Engineer: The site on our target, dTDP-4-dehydrorhamnose 3,5-epimerase from Bacillota, mixes nonpolar side chains with charged ones across strands, loops and part of a helix. A binder has to cover that surface while making up for the water it strips from polar groups. Ours is a minibinder of 94 residues.

The target sequence is: MLKITPTDLPEVMVLEYEKYIESRGFSYSNFSQRELKEAGIQTDFIEENVYCPKTAGTLYGIHFQNNPMAQAKLLYCTKGRGLDYAVDLRKASKTYKQWICVELSAENRKQLYLPKGFGHTFLSLEDDTNVVMKIDCYFNPEYRRGIAWNDPDINIKYPIDKPILAQHDIDAPFLKDSDCNL

The starting binder is: SKYKKDFYEVAHEAITAAGGKADPDDNKEIQEIVEKAGADNHPYLKALFKFAQVMANVDPDEVPKDSPEYKEYEKARKDLKDALKEALEELAKS

Co-folded model of the target and the binder:
């Protein structure tokens, strides 16, 4: 059974599948293409990647791919927990530059759906967190983009001051200097 | 947000239309009722997703009420209300 909960960004949704408890333990779905399509989510997810930040406070983002290689994303944790952010990067959108945040954890089993046109950031809150990301368009280094995690116009509020970043996220431009075409 | 505020207003209207009762200012109570009735309810989930798509592109306070955009908003809002009302009525029968 699939539950869908809206966020403050209309097209960004929280998903949760029902957990079934029985004498051996429990089970639940993590992905059902049929259930998503029956709910009106027509995204065809074609690749899944797992990211395993070792240290709490590790930040990936803000990441996206430019048109025509834009990505929809589905994210959940299988171990640990983190904060998952969606940023509206569609210039014609009435929610342009707005963002939301959802805690994802192995315990809460919540998933975040980002349609095409959103930037994505993940911040780990525990050591050895595993975050899974499904995408509907293959990674392409020609179209891969970043915006600075601390962009002053987007102005994401983080619970920490000094996240652990890869060099490409340190070097990412501010939104005003980006060639984002979403 | 305007979207989230409008969603909870629609949801409360549907709860009332189905013969239920909830505090219109208690979004947590409304959300719990909606989640229970809407779980795996495909007509509701489709209407929810369509309403979200329309609200991403239409501000009903800033378009003319006789415009095609406003009429699309009205239809999506009504369809969401009707689908949720039916979901609530089905839950009450089971």
């Amino acid at each position: 059974m699939l539950k869908i909960t809206p966020t403050d960004l209309p097209e960004v949704m929280v998903l949760e599948y029902e957990k079934y408890i029985e004498s051996r333990g429990f089970s639940y779905s993590n992905f059902s293409q049929r259930e998503l399509k029956e709910a009106g989510i027509q995204t065809d997810f074609i690749e899944e990647n797992v990211y395993c930040p070792k240290t709490a406070g590790t930040l990936y983002g803000i990441h996206f791919q430019n048109n025509p290689m834009a990505q929809a994303k589905l994210l959940y944790c299988t171990k640990g927990r983190g904060l998952d952010y969606a940023v509206d990067l569609r210039k014609a959108s009435k929610t342009y530059k707005q963002w939301i945040c959802v805690e994802l954890s192995a315990e809460n089993r919540k998933q975040l759906y980002l349609p095409k046109g959103f930037g994505h950031t993940f911040l780990s809150l525990e050591d050895d967190t595993n975050v899974v990301m499904k995408i509907d368009c293959y990674f392409n280094p020609e179209y891969r983009r970043g915006i600075a995690w601390n962009d002053p116009d987007i102005n994401i509020k983080y619970p920490i001051d000094k996240p652990i970043l890869a060099q490409h996220d340190i070097d990412a431009p501010f939104l005003k200097d980006s060639d984002c075409n979403l | 947000s305007k979207y989230k505020k409008d969603f909870y207003e629609v949801a409360h209207e549907a709860i009332t239309a189905a013969g239920g009762k909830a505090d219109p200012d208690d979004n947590k109570e409304i959300q719990e009722i909606v989640e229970k009735a809407g779980a795996d309810n495909h007509p509701y989930l489709k209407a929810l997703f369509k309403f979200a798509q329309v609200m991403a592109n239409v501000d009903p306070d800033e378009v003319p009420k006789d415009s095609p955009e406003y009429k699309e908003y009205e239809k999506a809002r009504k369809d969401l209300k009707d689908a949720l009302k039916e979901a609530l009525e089905e839950l009450a029968k089971s």

Analyst: Every structure and binding effect I describe comes from computation rather than measurement. Each trial mutates the best design so far, which I call the reference, and is compared with it.

Engineer: Binder L45, in helix 3, rests against target I4 and A39. What does L45N do?

Analyst: Predicted affinity falls, so leucine stays. The variant has no reliable bound pose, but a polar amide is probably a poor partner for those nonpolar side chains.

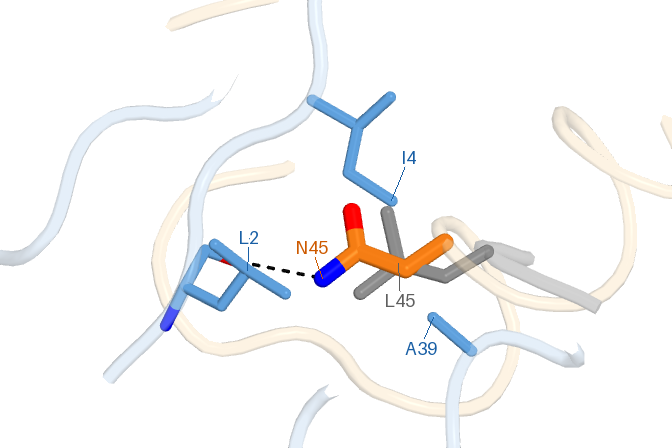
L45N is shown with the old side chain in gray, the new one in orange, and target L2, I4 and A39 in blue. Throughout, dashed lines are the polar contacts of just the one model drawn; the description keeps to bonds found in a majority of the models.

Engineer: In helix 1, binder K4 only grazes target D8. How does K4M fare?

Analyst: It ranks far better and becomes the reference. Methionine lies along target P6, T7 and D8. Its flexible, uncharged chain likely settles onto this stretch without the cost of burying lysine's charge.

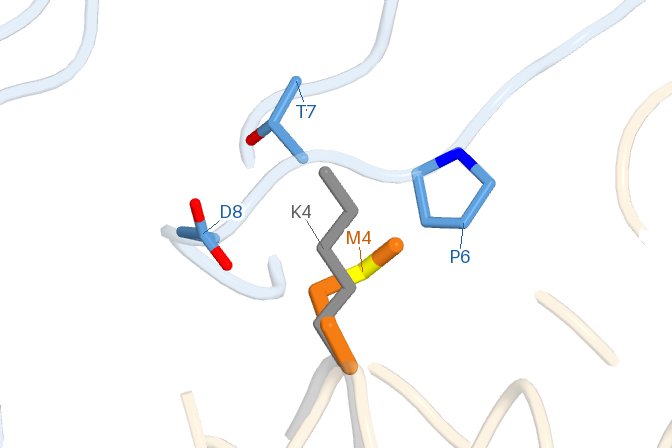
K4M is shown beside target P6, T7 and D8.

Engineer: What about K46F? That helix 3 lysine leans on target E38 and A39.

Analyst: It underperforms in silico and is dropped. Phenylalanine touches target G40 instead. Binder A39 gains a backbone hydrogen bond to target I4, and binder F49 reaches target E11 and Y113. However, binder S1 and E35 lose hydrogen bonds to target D8 and T5, and binder Y3 leaves target P6. The binder seems to shift, giving up more than it gains.

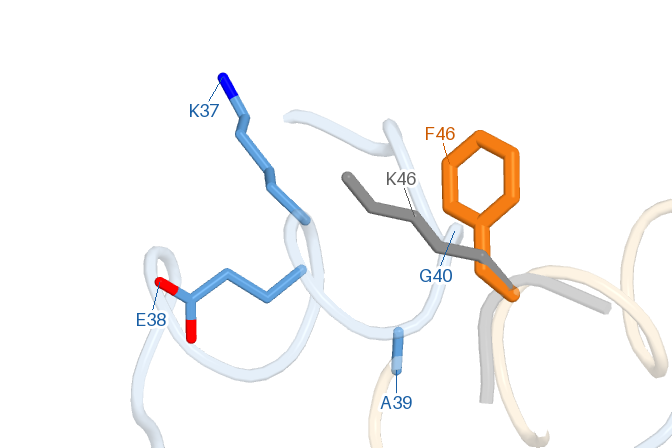
K46F is shown with target K37, E38, A39 and G40.

Engineer: Further along helix 3, binder A56 contacts target E11, and binder N57 brushes target K94. What happens with A56Y/N57Y?

Analyst: Predicted affinity is far lower, and the reference stands. No dependable pose emerges. Two large rings may crowd this end of the helix, though I cannot separate their effects.

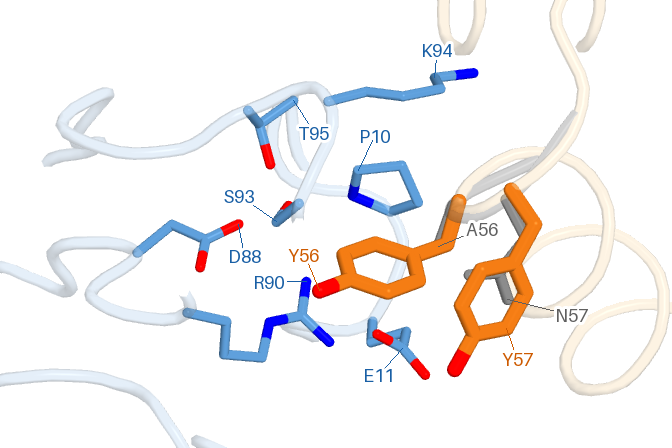
A56Y/N57Y is overlaid on the reference pose, near target residues including E11, R90 and K94.

Engineer: Binder M4 now covers target P6, T7 and D8. What does M4S give?

Analyst: It ranks much worse, so methionine remains. The binder cannot be placed with confidence. Serine is presumably too short and polar to supply the same packing.

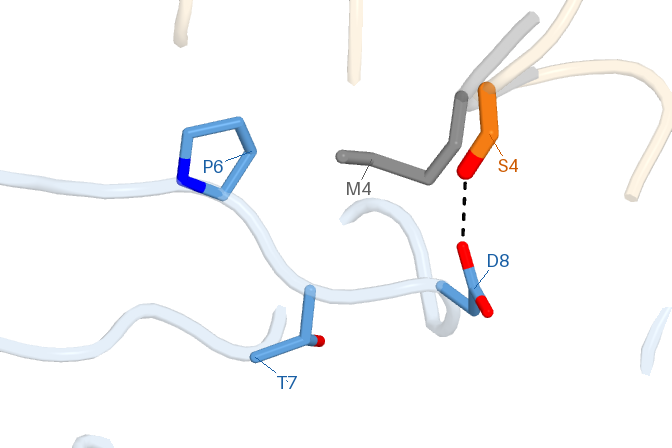
M4S is shown against target P6, T7 and D8.

Engineer: In helix 3, binder A52 sits against target P10, while binder Q53 hardly reaches target E11. What comes of A52I/Q53R?

Analyst: Predicted affinity falls steeply, and both mutations are discarded. The bound arrangement is too uncertain to read contacts from. Branched isoleucine may not fit where alanine meets the proline ring, but the arginine could also be responsible.

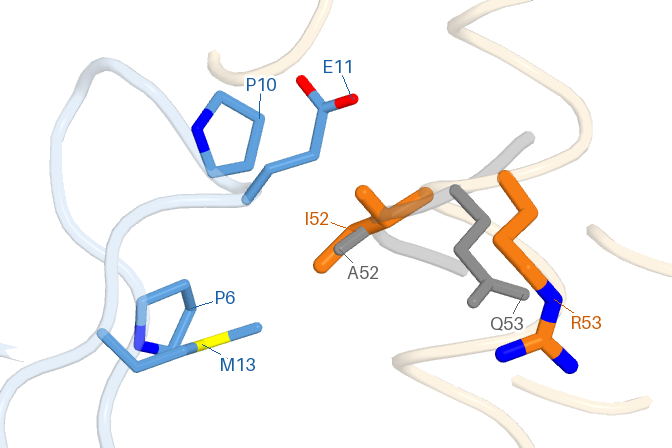
A52I/Q53R is shown with target P6, P10, E11 and M13.

Engineer: Binder E35, in helix 2, hydrogen bonds to target T5, while binder A56 sits against target E11. How does E35I/A56Y compare?

Analyst: The pair is predicted to diminish binding sharply, and neither mutation is kept. There is no trustworthy pose. Isoleucine cannot make that side-chain hydrogen bond, and tyrosine may be too bulky. A56Y has now appeared in two large losses, but never alone.

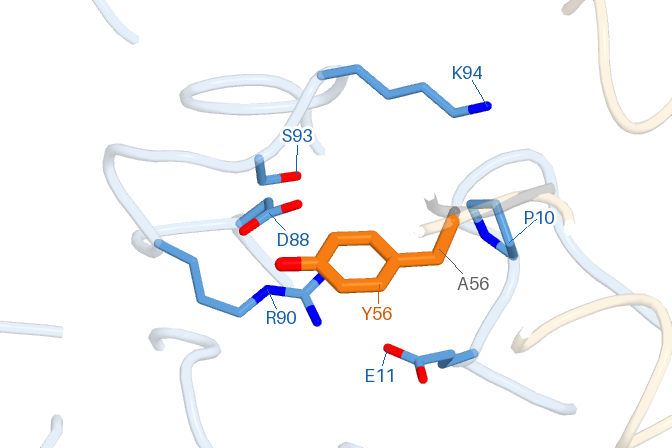
A56Y is shown near target residues including P10, E11, R90 and K94.

Engineer: Back at binder M4, which lies over target P6, T7 and D8, what is the effect of M4Y?

Analyst: It underperforms by a wide margin in silico, so methionine holds its place. The variant yields no convincing complex. Since lysine, serine and tyrosine all trail methionine, I infer that this spot suits a side chain that is long, slender and nonpolar. A rigid ring may be unable to follow the surface.

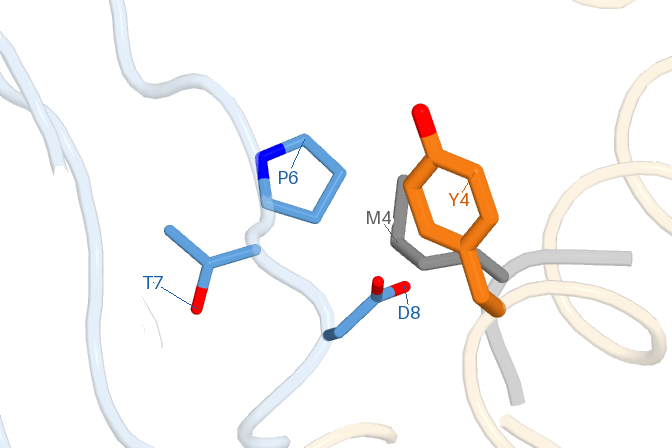
M4Y is shown next to target P6, T7 and D8.

Engineer: Early in helix 3, binder H42 hydrogen bonds to target E35 and touches target E38. What does H42P change?

Analyst: Predicted affinity is about the same, and the reference keeps histidine. Proline retains the contact with target E38 but gives up the hydrogen bond. That suggests the bond contributes little overall, and proline is often tolerated in the first turn of a helix.

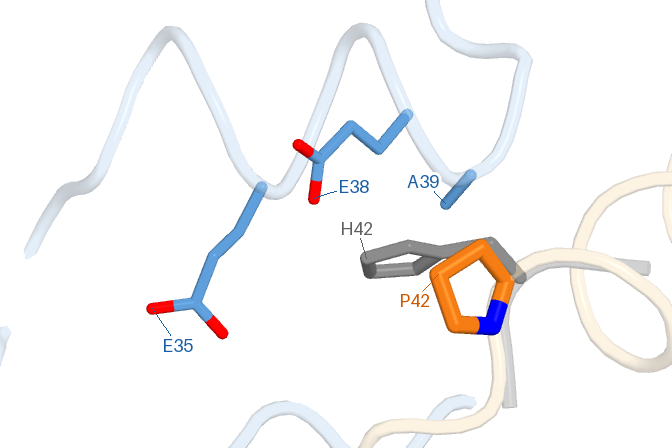
H42P is shown with target E35, E38 and A39.

Engineer: Binder L45 still lies against target I4 and A39. How does L45R do?

Analyst: It ranks far worse, and leucine is retained. Arginine keeps both contacts, touches target L2, hydrogen bonds to that residue's backbone and forms a salt bridge with target E35. Binder E35 also reaches target K3. Meanwhile, binder D40 loses its backbone pairing with target L2, and binder H42 loses its bond to target E35. The new interactions probably cannot repay the lost pairing and the cost of putting a charge on a nonpolar patch, where polar asparagine also fares poorly.

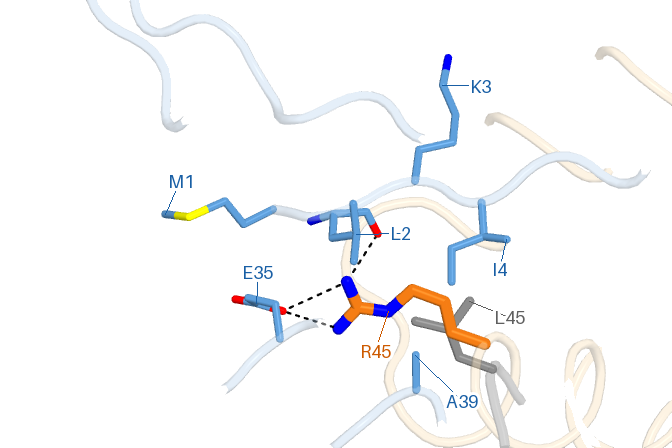
L45R is shown among target residues including L2, I4, E35 and A39.

Engineer: In the reference, binder F49 contacts target I41, and binder A56 contacts target E11. What about F49I/A56E?

Analyst: Predicted affinity is lower, so neither is carried forward. Isoleucine touches target G40 and I41. Glutamate still meets target E11, forms a salt bridge with target R90 and hydrogen bonds to target S93 and T95, but it lies near the negative charges of target E11 and D88. Repulsion may outweigh those bonds, or losing the aromatic ring may matter. This trial cannot distinguish the two.

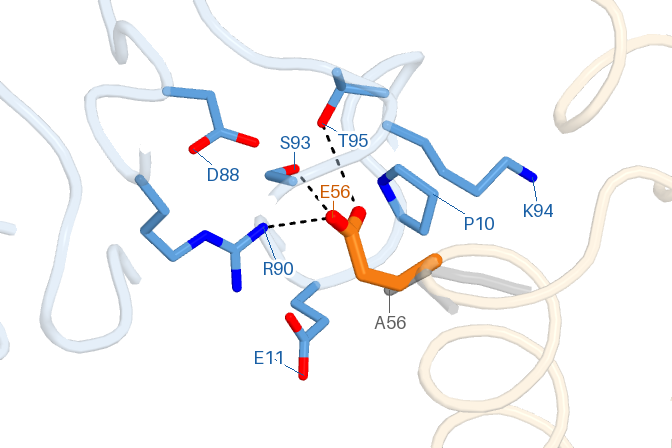
A56E is shown with target residues including E11, D88, R90, S93 and T95.

Engineer: Binder D40, in the loop before helix 3, touches target M1 and hydrogen bonds to the backbone of target L2 through both its own backbone and its side chain. It also lies near target E35. What happens with D40G?

Analyst: Predicted affinity rises, making this the new reference. Glycine keeps only the backbone pairing with target L2. Removing a negative charge beside target E35 likely relieves repulsion, and glycine's flexibility may help the loop hold that pairing without strain.

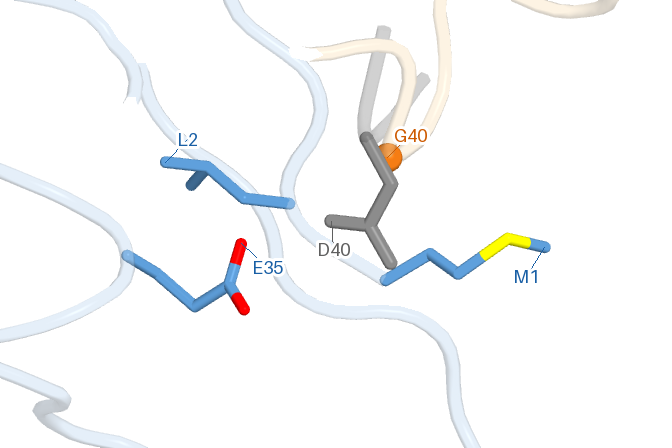
D40G is shown beside target M1, L2 and E35.

Engineer: Binder H42 bonds to target E35 and rests on target E38. Further down helix 3, binder M55 makes a backbone hydrogen bond to target K94. How does H42V/M55W turn out?

Analyst: It outperforms the reference in silico and replaces it. Valine stays against target E38 without the hydrogen bond. Tryptophan preserves the backbone bond to target K94 and covers target P10, while binder F49 picks up target M13. Aromatic rings often sit well on proline, and valine adds nonpolar character, so either could help. The credit belongs to the pair.

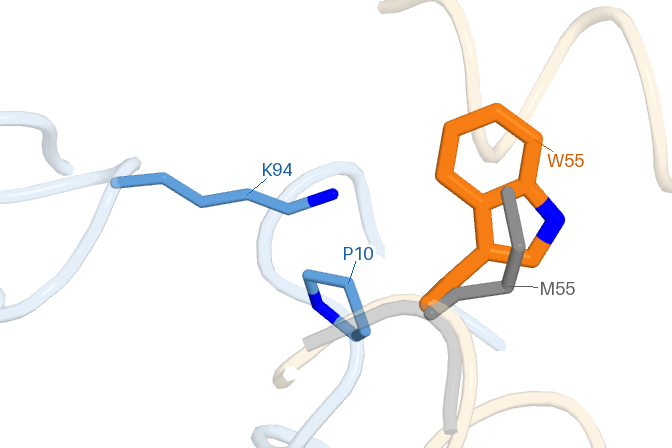
M55W is shown with target P10 and K94.

Engineer: Binder Y3, in helix 1, spans target P6 and P10, and binder G40 pairs with the backbone of target L2. What does Y3L/G40L give?

Analyst: Predicted affinity is much lower, and the reference is unchanged. The binder's position is too doubtful to describe. Leucine at position 3 may fail to span both prolines, while leucine at 40 may crowd or stiffen the loop. Neither effect is isolated.

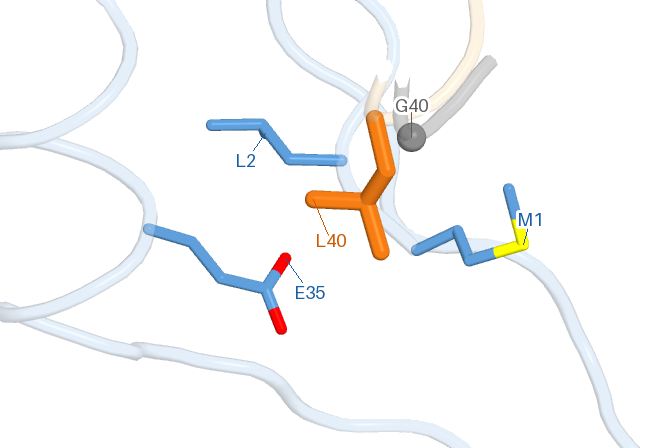
G40L is shown near target M1, L2 and E35.

Engineer: Binder F7, also in helix 1, presses against target P6. What follows from F7N?

Analyst: It is predicted to diminish binding, so phenylalanine stays. Asparagine only skims target P6. Binder L48 gains contact with that proline, and binder W55 with target K94, but binder S1 loses its backbone bond to target D8 and binder F49 leaves target M13. A small amide probably cannot replace the ring's nonpolar cover.

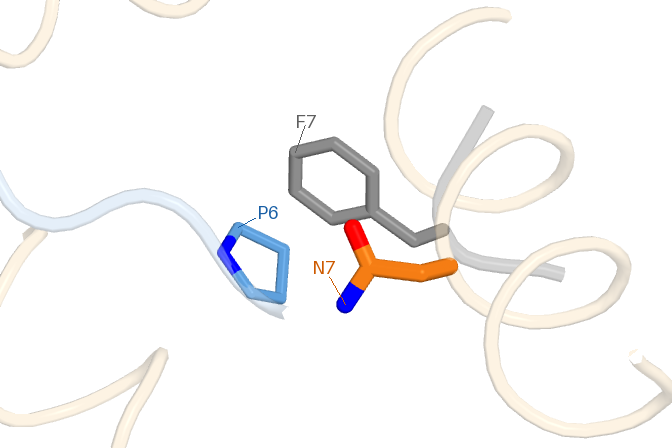
F7N is shown beside target P6.

Engineer: Binder G40 has its backbone bond to target L2, and binder D59, in the loop after helix 3, just brushes target K94. How does G40D/D59P compare?

Analyst: It ranks far worse and is set aside. No credible pose is available. Restoring aspartate reverses an earlier gain, perhaps by renewing repulsion with target E35. Proline might also distort its loop, but its share is unknown.

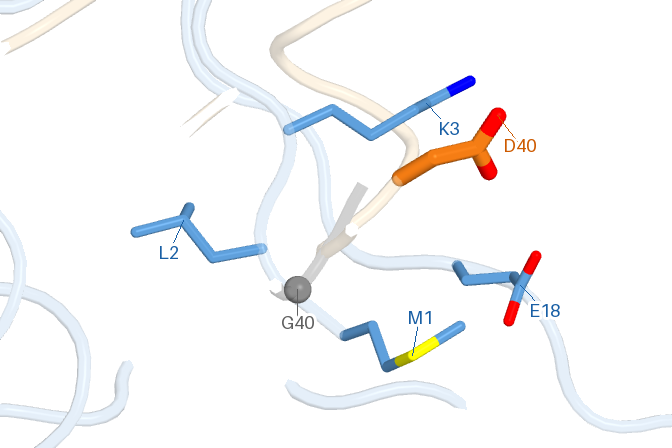
G40D is overlaid on the reference pose, with target M1, L2, K3 and E18.

Engineer: Which design is best overall?

Analyst: The one carrying K4M/D40G/H42V/M55W. It ranks far better than the start, and its interface is predicted with confidence.

Its sequence is: SKYMKDFYEVAHEAITAAGGKADPDDNKEIQEIVEKAGAGNVPYLKALFKFAQVWANVDPDEVPKDSPEYKEYEKARKDLKDALKEALEELAKS

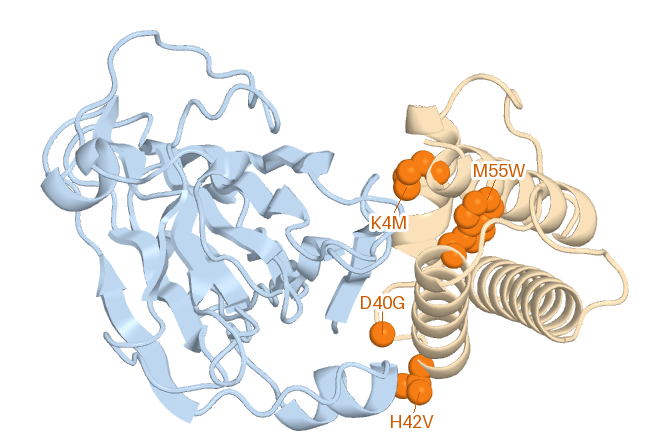
The final complex is shown with the target in pale blue, the binder in pale orange and the side chains changed from the start as orange spheres.

Engineer: So what does this target want from a binder?

Analyst: The predictions favor nonpolar cover over the stretch from target P6 to P10. The clearest case is methionine at binder position 4, supported by an aromatic ring at 7. Binder Y3, A52 and W55 also meet these prolines, though their mutations come only in pairs. Nearby, the favored design puts binder L45 against target I4 and A39, F49 against target M13, G40 and I41, and K46 beside target E38.

At binder position 40, glycine is favored, pairing with the backbone of target L2 without bringing an acid near target E35. Binder S1 and E35 supply hydrogen bonds to target D8 and T5, while binder position 42 appears not to need one.

The predictions argue against polar replacements at binder positions 4, 7 and 45, tyrosine at 4 and phenylalanine at 46. More tentatively, they favor keeping 52 and 56 small. Extra salt bridges and hydrogen bonds do not by themselves secure higher predicted affinity, particularly when the new charge lands on a nonpolar patch or beside a like charge.